Nanobody substitutions at the surface of an archaeal Cdc45 homolog

The target was the cell division control protein 45 homolog of Saccharolobus solfataricus. The site considered here comprised a short strand together with neighbouring helices and loops.

Target sequence: MVKRNSKEIVMEVFLGEPNNQEIREVVRNVYSKDNLCLSAYYSIEPILFSFIISKNTKNSFTLSFIPEECETQIRLDANGKWIIDNKKKYFLGQNSFCSYLPITAEDVLPIVSCIITSTILDRRSLSEWELETIREMEKFDMTIEKNLKIPAYKTLPAFLSLMFSLDPYIPGISGNRENAISLIREVNASEISKLEDLNESQLNTLLFRIISTIVKENPKFTRDDIITDRFFYLDYDILELAFSLIYSFDTIGSNEILQFVLSSSYAEALISRFRQTLSKGFSINSIENKQSYYIVETSNLTSPLLAQIILLQLQKIRRDKMIVIRDNDRLFTSRFFIPSVKKEGLIKIDDRVKNLIGI

Starting nanobody, 120 residues: EVQLVESGGGLVKPGGSLRLSCAASGFTFSSYAMYWFRQAPGKEREFVSAIASGGSTTYADSVKGRFTISRDNAKNSLYLQMNSLRAEDTAVYYCVTQTEEYADKIDIYWGQGTLVTVSS

Computed backbone of the complex, before any changes:
Amino acid sequence: MVKRNSKEIVMEVFLGEPNNQEIREVVRNVYSKDNLCLSAYYSIEPILFSFIISKNTKNSFTLSFIPEECETQIRLDANGKWIIDNKKKYFLGQNSFCSYLPITAEDVLPIVSCIITSTILDRRSLSEWELETIREMEKFDMTIEKNLKIPAYKTLPAFLSLMFSLDPYIPGISGNRENAISLIREVNASEISKLEDLNESQLNTLLFRIISTIVKENPKFTRDDIITDRFFYLDYDILELAFSLIYSFDTIGSNEILQFVLSSSYAEALISRFRQTLSKGFSINSIENKQSYYIVETSNLTSPLLAQIILLQLQKIRRDKMIVIRDNDRLFTSRFFIPSVKKEGLIKIDDRVKNLIGI
Amino acid sequence: EVQLVESGGGLVKPGGSLRLSCAASGFTFSSYAMYWFRQAPGKEREFVSAIASGGSTTYADSVKGRFTISRDNAKNSLYLQMNSLRAEDTAVYYCVTQTEEYADKIDIYWGQGTLVTVSS
């Protein structure tokens, strides 16, 4: 249960619930245009949405990050998400833009990945509409089950699944190989055991330890935050794939998203790169709160966006300033945080960049 | 202006071969990935193959082992060699690229397409 400030409550009542059928209709119309110019904000969800649509345009497609340049627009404001088309505005509430796309066998993986990515970035649960949309994918062999919100719990050794968990971030365990192995041994499981293979007693002990650890940093964390709906398609764990997409988007750029949308088998490359990075271990060592940015000192955590996702869970920051990573002598952020610099992926903070962004 | 012009489509019997070409202009061809897509009547466009600027290739499962993508950067040309053709390969085949302008726009360009018909 989430309490909202009085401003958010008033705006929700005034705007009402999304008209999901009307929005699906407008998305279908946008989806069918021969030429499409789409203005969006620079984030992975609007980019995924746009690239999925681009597969159906017959002549040309432009995704512009220049505000209001195109007649069709994807916006995010304090009230939620909007589609604007022909000067008409359609309110989506918090629902992912991708939850309104036509569902085809070819697009199941990009669409569900977009929806799950949206929930991670927005720090929210799936809406009823979003869950209903994903359930339509069961006819394409999407698997849905209630289980652990821990990546790849069916396929990896349990200590790797724990080590790779970024949401929830498990203090002392996430990014820490030695401590993850020690926890698995504490519940009397082999290092090669999968989380799926744990018996009820082992699982309950593990959950108690995880929840007890997280509650020290986030007292509102409950069993409902780590036992959630889980989604699998073509043996991909969609939670793990979503984080793999966020990592490559933030550190490399939007071309990684296009390759995935154009060929779903690119998911293997995204996941492999992310696992290789996480397997080296990582840590967040300190946080400095500056006037216009946070400096986050890390070891082997290069994505400012992933650092933000972790630090928001730990209640160490607010979503009010950009993240700057310090890794040894290197200061950098990513285009997600300073889209005006117009360079994909990681951006070194040098004198030129400081002047462009006013710091 | 970006232009992509496909050619080489036609009528062919099952088991036959065709080679498609795509002539590109209006951008630095060697710097961008190139793609083949196809669309059968009444169906949605589907990915066929991709070739990165560096030459690495990717194929849809339905065409792997039968189709070969290649590029000739000196001629600004993309190719698709299609062998062991089947009736389900009947489609309009499109050449596709992505370009960008100062990274504040992402443009995706589609050629006009070339029809491949596989029929007895």

All structures were predicted, and every change in binding was a computational judgement of those structures rather than a measurement. Residues were numbered sequentially along each chain, without an antibody numbering scheme. Each round altered the parent, meaning the best design so far. The first parent was the starting nanobody, which could not be placed reliably on the target.

In round 1, p.Asp107Gly was flagged as probably neutral for predicted affinity. The glycine, in the binder's third complementarity-determining region (CDR3), only grazed target Phe61. Removing the acidic side chain was apparently not enough, and the parent was retained.

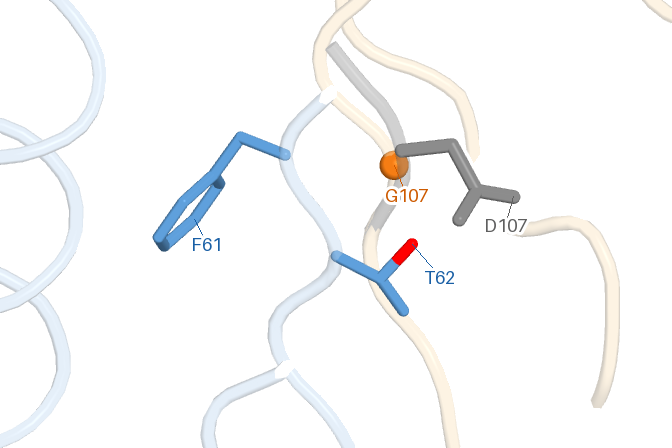
The p.Asp107Gly substitution near target Phe61 and Thr62, with the old side chain gray, the new one orange and target residues blue. Dashes in these pictures mark polar contacts in a single prediction; the text counts only contacts that most of the models share.

In round 2, p.Asp104Glu was annotated as making little difference to predicted binding. The CDR3 glutamate paired its backbone with target Phe65, lay against target Ile66 and Lys342, and formed a salt bridge with that lysine. These plausible contacts brought no advantage, and the substitution was dropped.

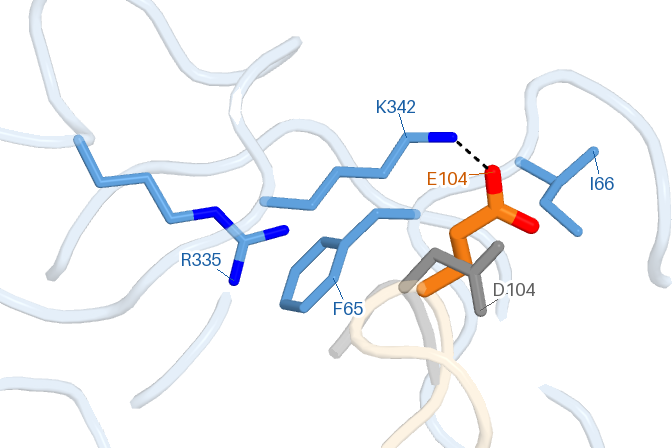
The p.Asp104Glu substitution with target Phe65, Ile66, Arg335 and Lys342.

In round 3, the p.Asp107Thr variant was predicted to perform far better against the target than the parent. Thr107 formed a hydrogen bond with Thr62 in the target strand. Threonine offers a hydroxyl on a branched side chain that favors an extended backbone, which may explain its advantage over both aspartate and glycine. This variant became the parent.

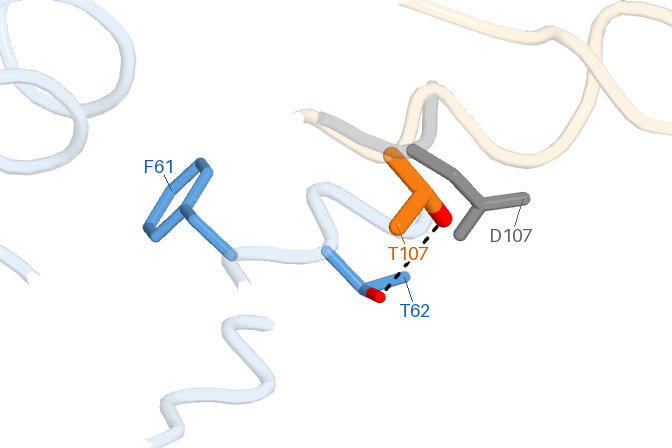
The p.Asp107Thr substitution with target Phe61 and Thr62.

When introduced in round 4, p.Ile108Lys severely impaired predicted binding. In the parent, CDR3 Ile108 had rested on target Phe51 and hydrogen-bonded backbone to backbone with target Phe61. The variant had no dependable placement and was rejected, its charged side chain probably being ill suited to that aromatic surface.

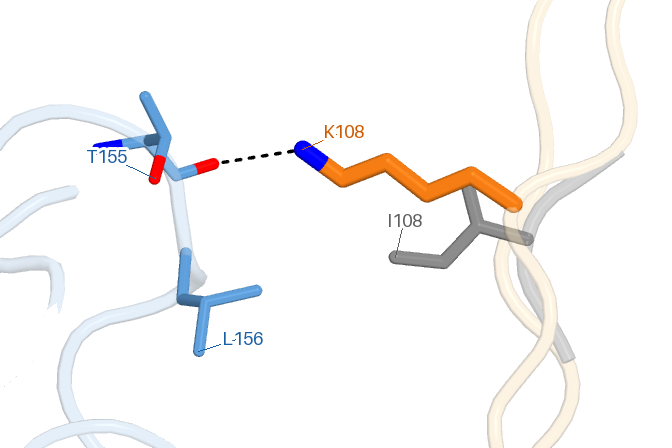
The p.Ile108Lys substitution near target Thr155 and Leu156, with the parent superimposed on the variant's pose.

Round 5 flagged p.Ala103Gln for a predicted loss of affinity. CDR3 Ala103 had touched target Lys342 and made a backbone hydrogen bond to target Arg335. Glutamine kept both contacts and added packing and hydrogen bonds at target Lys343 and Glu344. Further along, however, binder Tyr109 and Trp110 lost their packing against target Ser60 and Asn59. The longer side chain may have shifted the loop at their expense, and it was not kept.

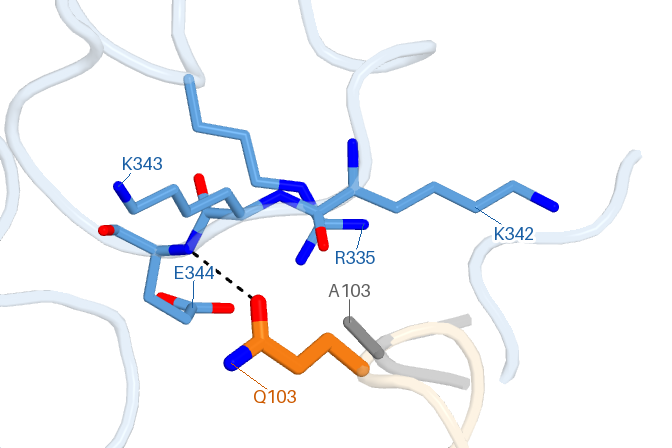
The p.Ala103Gln substitution with target Arg335, Lys342, Lys343 and Glu344.

The round 6 annotation for p.Ile108Asp was much weaker predicted binding. The isoleucine's contacts with target Phe51 and Phe61 again gave way to an uncertain placement. Since both charges fared badly, the position seemed to need a nonpolar side chain, and Ile108 stayed.

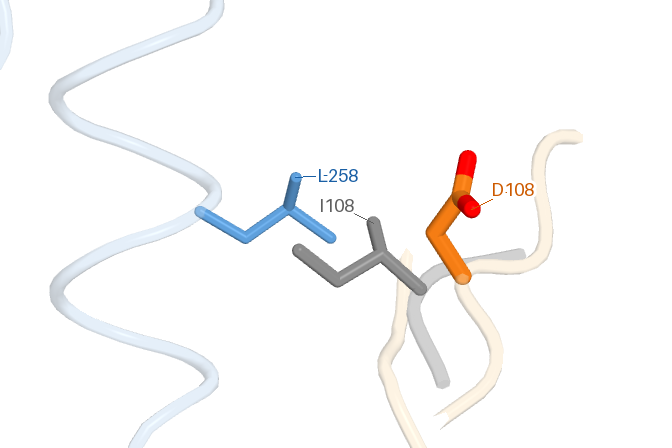
The p.Ile108Asp substitution near target Leu258, with the parent superimposed on the variant's pose.

In round 7, the p.Ala103Gly variant performed slightly better than the parent in the predictions and replaced it. Glycine kept the backbone hydrogen bond to target Arg335 but gave up the packing on target Lys342, while binder Asp104 lost its salt bridge to that arginine. These losses did not explain the gain, although added backbone freedom may have eased the loop's fit.

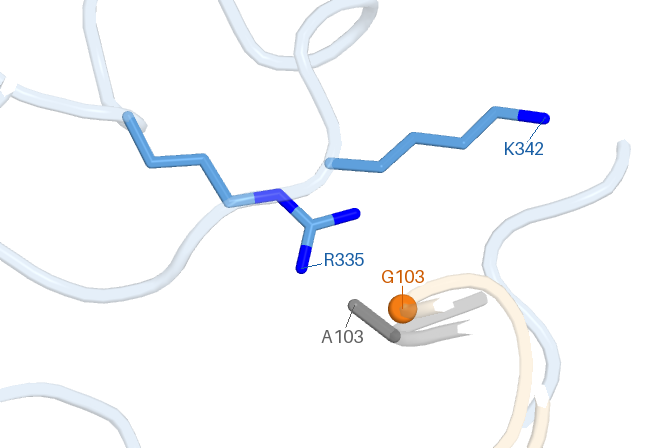
The p.Ala103Gly substitution with target Arg335 and Lys342.

Introduced together in round 8, p.Gln98Leu + p.Thr107Glu greatly weakened modelled binding and were discarded. CDR3 position 98 still lay against target Leu258, whereas Glu107 touched target Thr62 without threonine's hydrogen bond. In the binder framework, Trp110 lost its bond to the backbone of target Ser54, and Arg45 moved its bond from the backbone of target Lys55 to that of Lys58. Losing threonine was a plausible cause, given round 3, but the two effects were not separated.

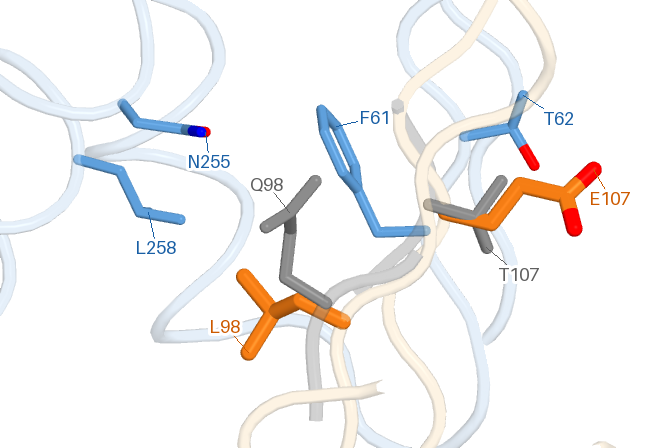
The p.Gln98Leu + p.Thr107Glu substitutions with target Phe61, Thr62, Asn255 and Leu258.

Round 9 flagged p.Lys105Asp + p.Ile106Ser + p.Ile108Trp for a large predicted loss of affinity. Binder Lys105 had lain across target Thr62 and Ser64 and formed a salt bridge with target Glu69, while both isoleucines had met target Phe51 and paired with the target strand. The variant could not be placed with confidence and was rejected. Charge reversal, lost hydrophobic surface and added bulk could each have contributed.

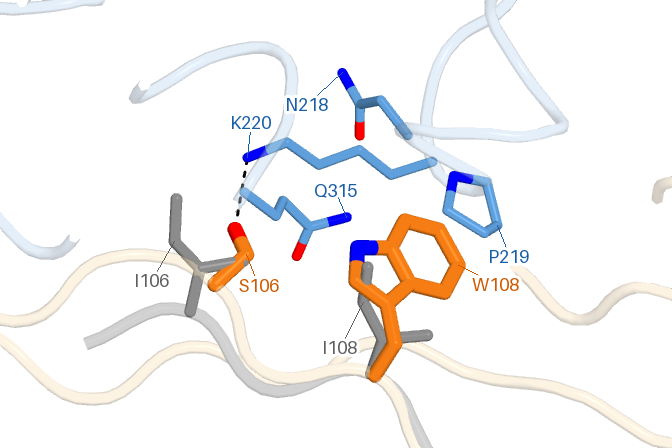
The p.Ile106Ser + p.Ile108Trp substitutions near target Asn218, Pro219, Lys220 and Gln315, with the parent superimposed on the variant's pose.

In round 10, p.Tyr35Lys + p.Gln98Tyr was annotated as worsening predicted binding. Tyr98 kept the contact with target Leu258 and added a hydrogen bond to target Asn255. In CDR1, Lys35 met target Leu262 as tyrosine had. Elsewhere, binder Phe47 left target Ser263, and binder Glu44 approached the like-charged target Asp107. Putting a charge against leucine may have been costly, though neither substitution was tested alone. The parent was unchanged.

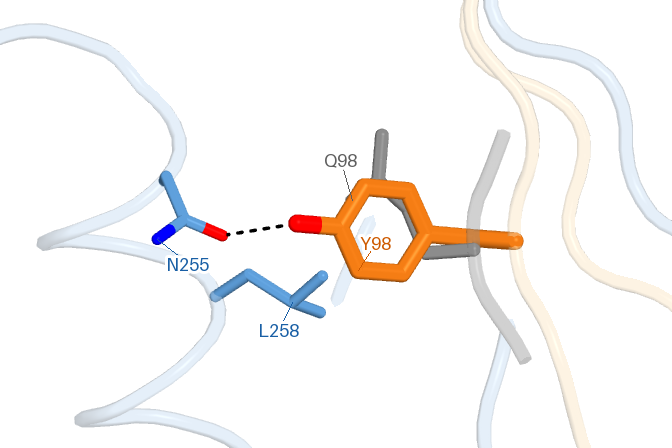
The p.Gln98Tyr substitution with target Asn255 and Leu258.

In round 11, the p.Ala52Tyr + p.Gln98Tyr + p.Glu100Arg variant was predicted to outperform the parent and was carried forward. Neither Ala52 in CDR2 nor Glu100 in CDR3 had touched the target consistently. Tyr52 now reached target Gln259, and Arg100 hydrogen-bonded to target Ser254 and Asn255 and formed a salt bridge with target Glu344. Tyr98 lay against target Asn255 as well as Leu258. Longer reach and complementary charge probably broadened the interface, but the gain belonged to the set.

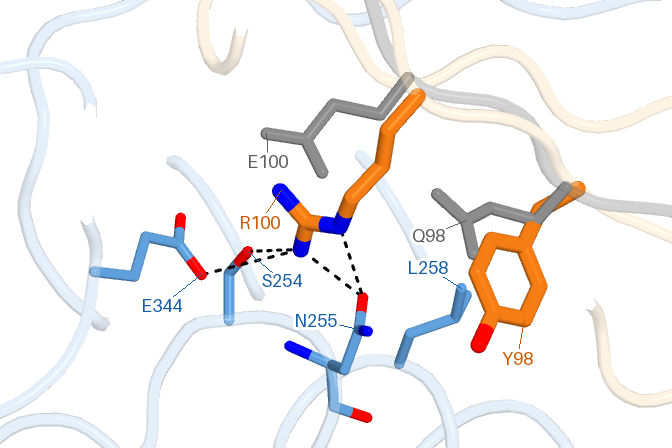
The p.Gln98Tyr + p.Glu100Arg substitutions with target Ser254, Asn255, Leu258 and Glu344.

When introduced in round 12, p.Thr58Leu + p.Tyr98Asn + p.Tyr102Glu had little effect on computed binding, so the parent stood. CDR2 Leu58 reached target Ser265 and Tyr266, whereas threonine had made no lasting contact. Asn98 still met target Leu258, but both it and binder Arg100 lost their interactions with target Asn255. CDR3 position 102 only brushed target Lys342 in either form. The gains and losses may have cancelled.

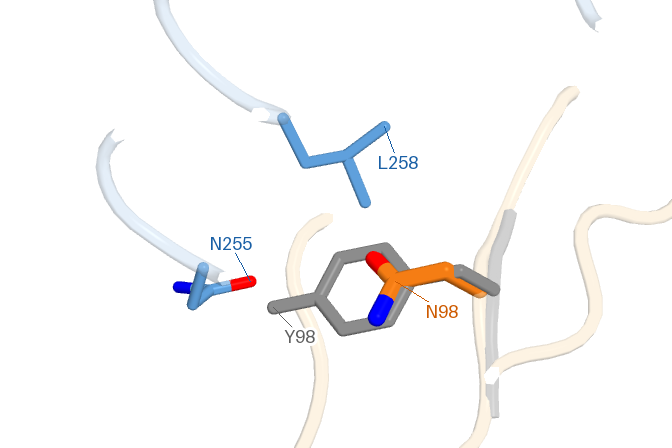
The p.Tyr98Asn substitution with target Asn255 and Leu258.

Round 13 flagged p.Tyr102Asp as roughly neutral for predicted affinity. Aspartate turned a glancing contact with target Lys342 into a salt bridge, and binder Asp104 regained its bridge to target Arg335. The cost of stripping water from these charges may have offset their attraction. The substitution was not adopted.

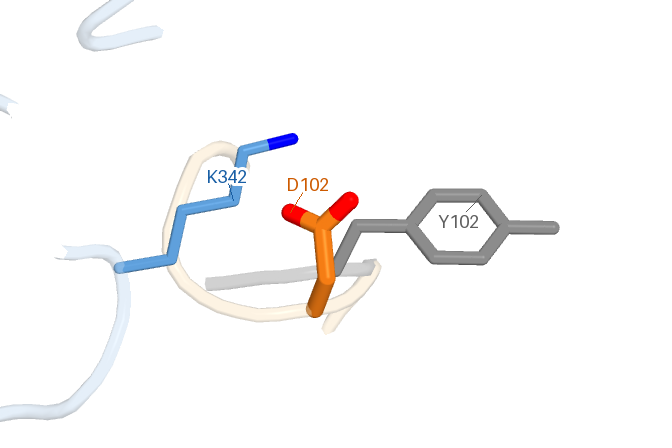
The p.Tyr102Asp substitution with target Lys342.

The round 14 annotation for p.Tyr52Leu + p.Ile106Leu was far poorer predicted binding. Leu52 scarcely reached target Gln259. Leu106 preserved the packing on target Phe51 and the backbone bond with target Leu63, yet binder Ile108 came away from that phenylalanine. Binder Trp110 also lost its bond to target Ser54, and binder Glu44 its contact with target Thr104. Altered branching at 106 or the missing ring at 52 could have been responsible, and neither substitution was kept.

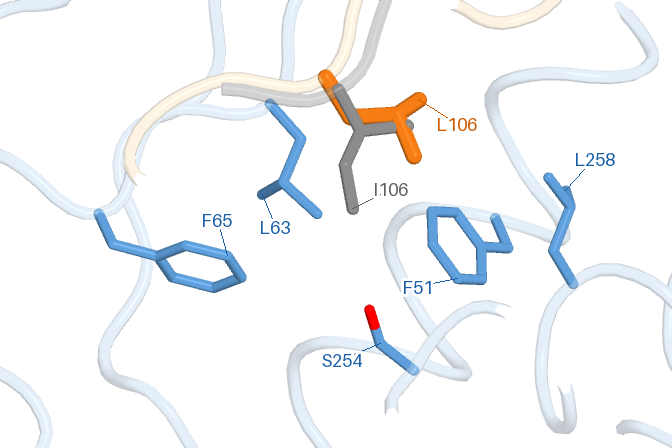
The p.Ile106Leu substitution with target Phe51, Leu63, Phe65, Ser254 and Leu258.

The best design overall came from round 11 and carried p.Ala52Tyr + p.Gln98Tyr + p.Glu100Arg + p.Ala103Gly + p.Asp107Thr. Its interface was modelled with confidence, and its predicted binding was far better than that of the starting nanobody.

Final sequence: EVQLVESGGGLVKPGGSLRLSCAASGFTFSSYAMYWFRQAPGKEREFVSAIYSGGSTTYADSVKGRFTISRDNAKNSLYLQMNSLRAEDTAVYYCVTYTREYGDKITIYWGQGTLVTVSS

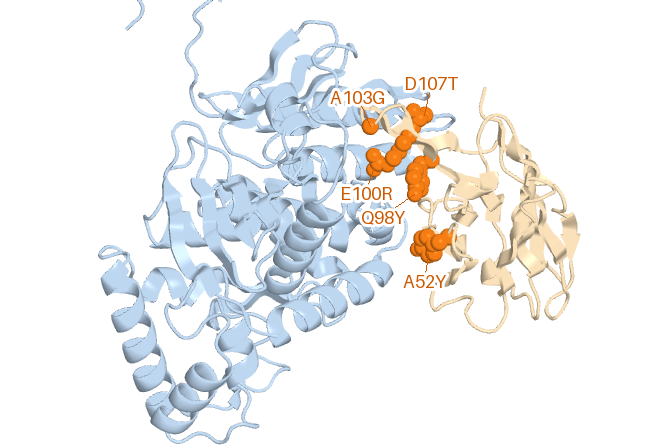
The final complex, with the target pale blue, the binder pale orange and side chains differing from the start shown as orange spheres.

The predictions favored a binder that ran alongside the target strand, pairing the backbones of binder residues 104, 106, 108 and 110 with target Phe65, Leu63, Phe61 and Asn59. The clearest preferences were threonine at 107, bonding to target Thr62, and nonpolar isoleucine at 108, against target Phe51. Glycine at 103 offered a slight advantage. Evidence from combined substitutions alone supported binder Ile106, positive side chains at 105 and 100 facing target Glu69 and Glu344, and tyrosines at 35, 52 and, less clearly, 98 against the target's helical surface. The predictions disfavored either charge at 108, aspartate or glycine in place of Thr107, and the bulkier glutamine at 103, and they gave no reward for an extra salt bridge from 102.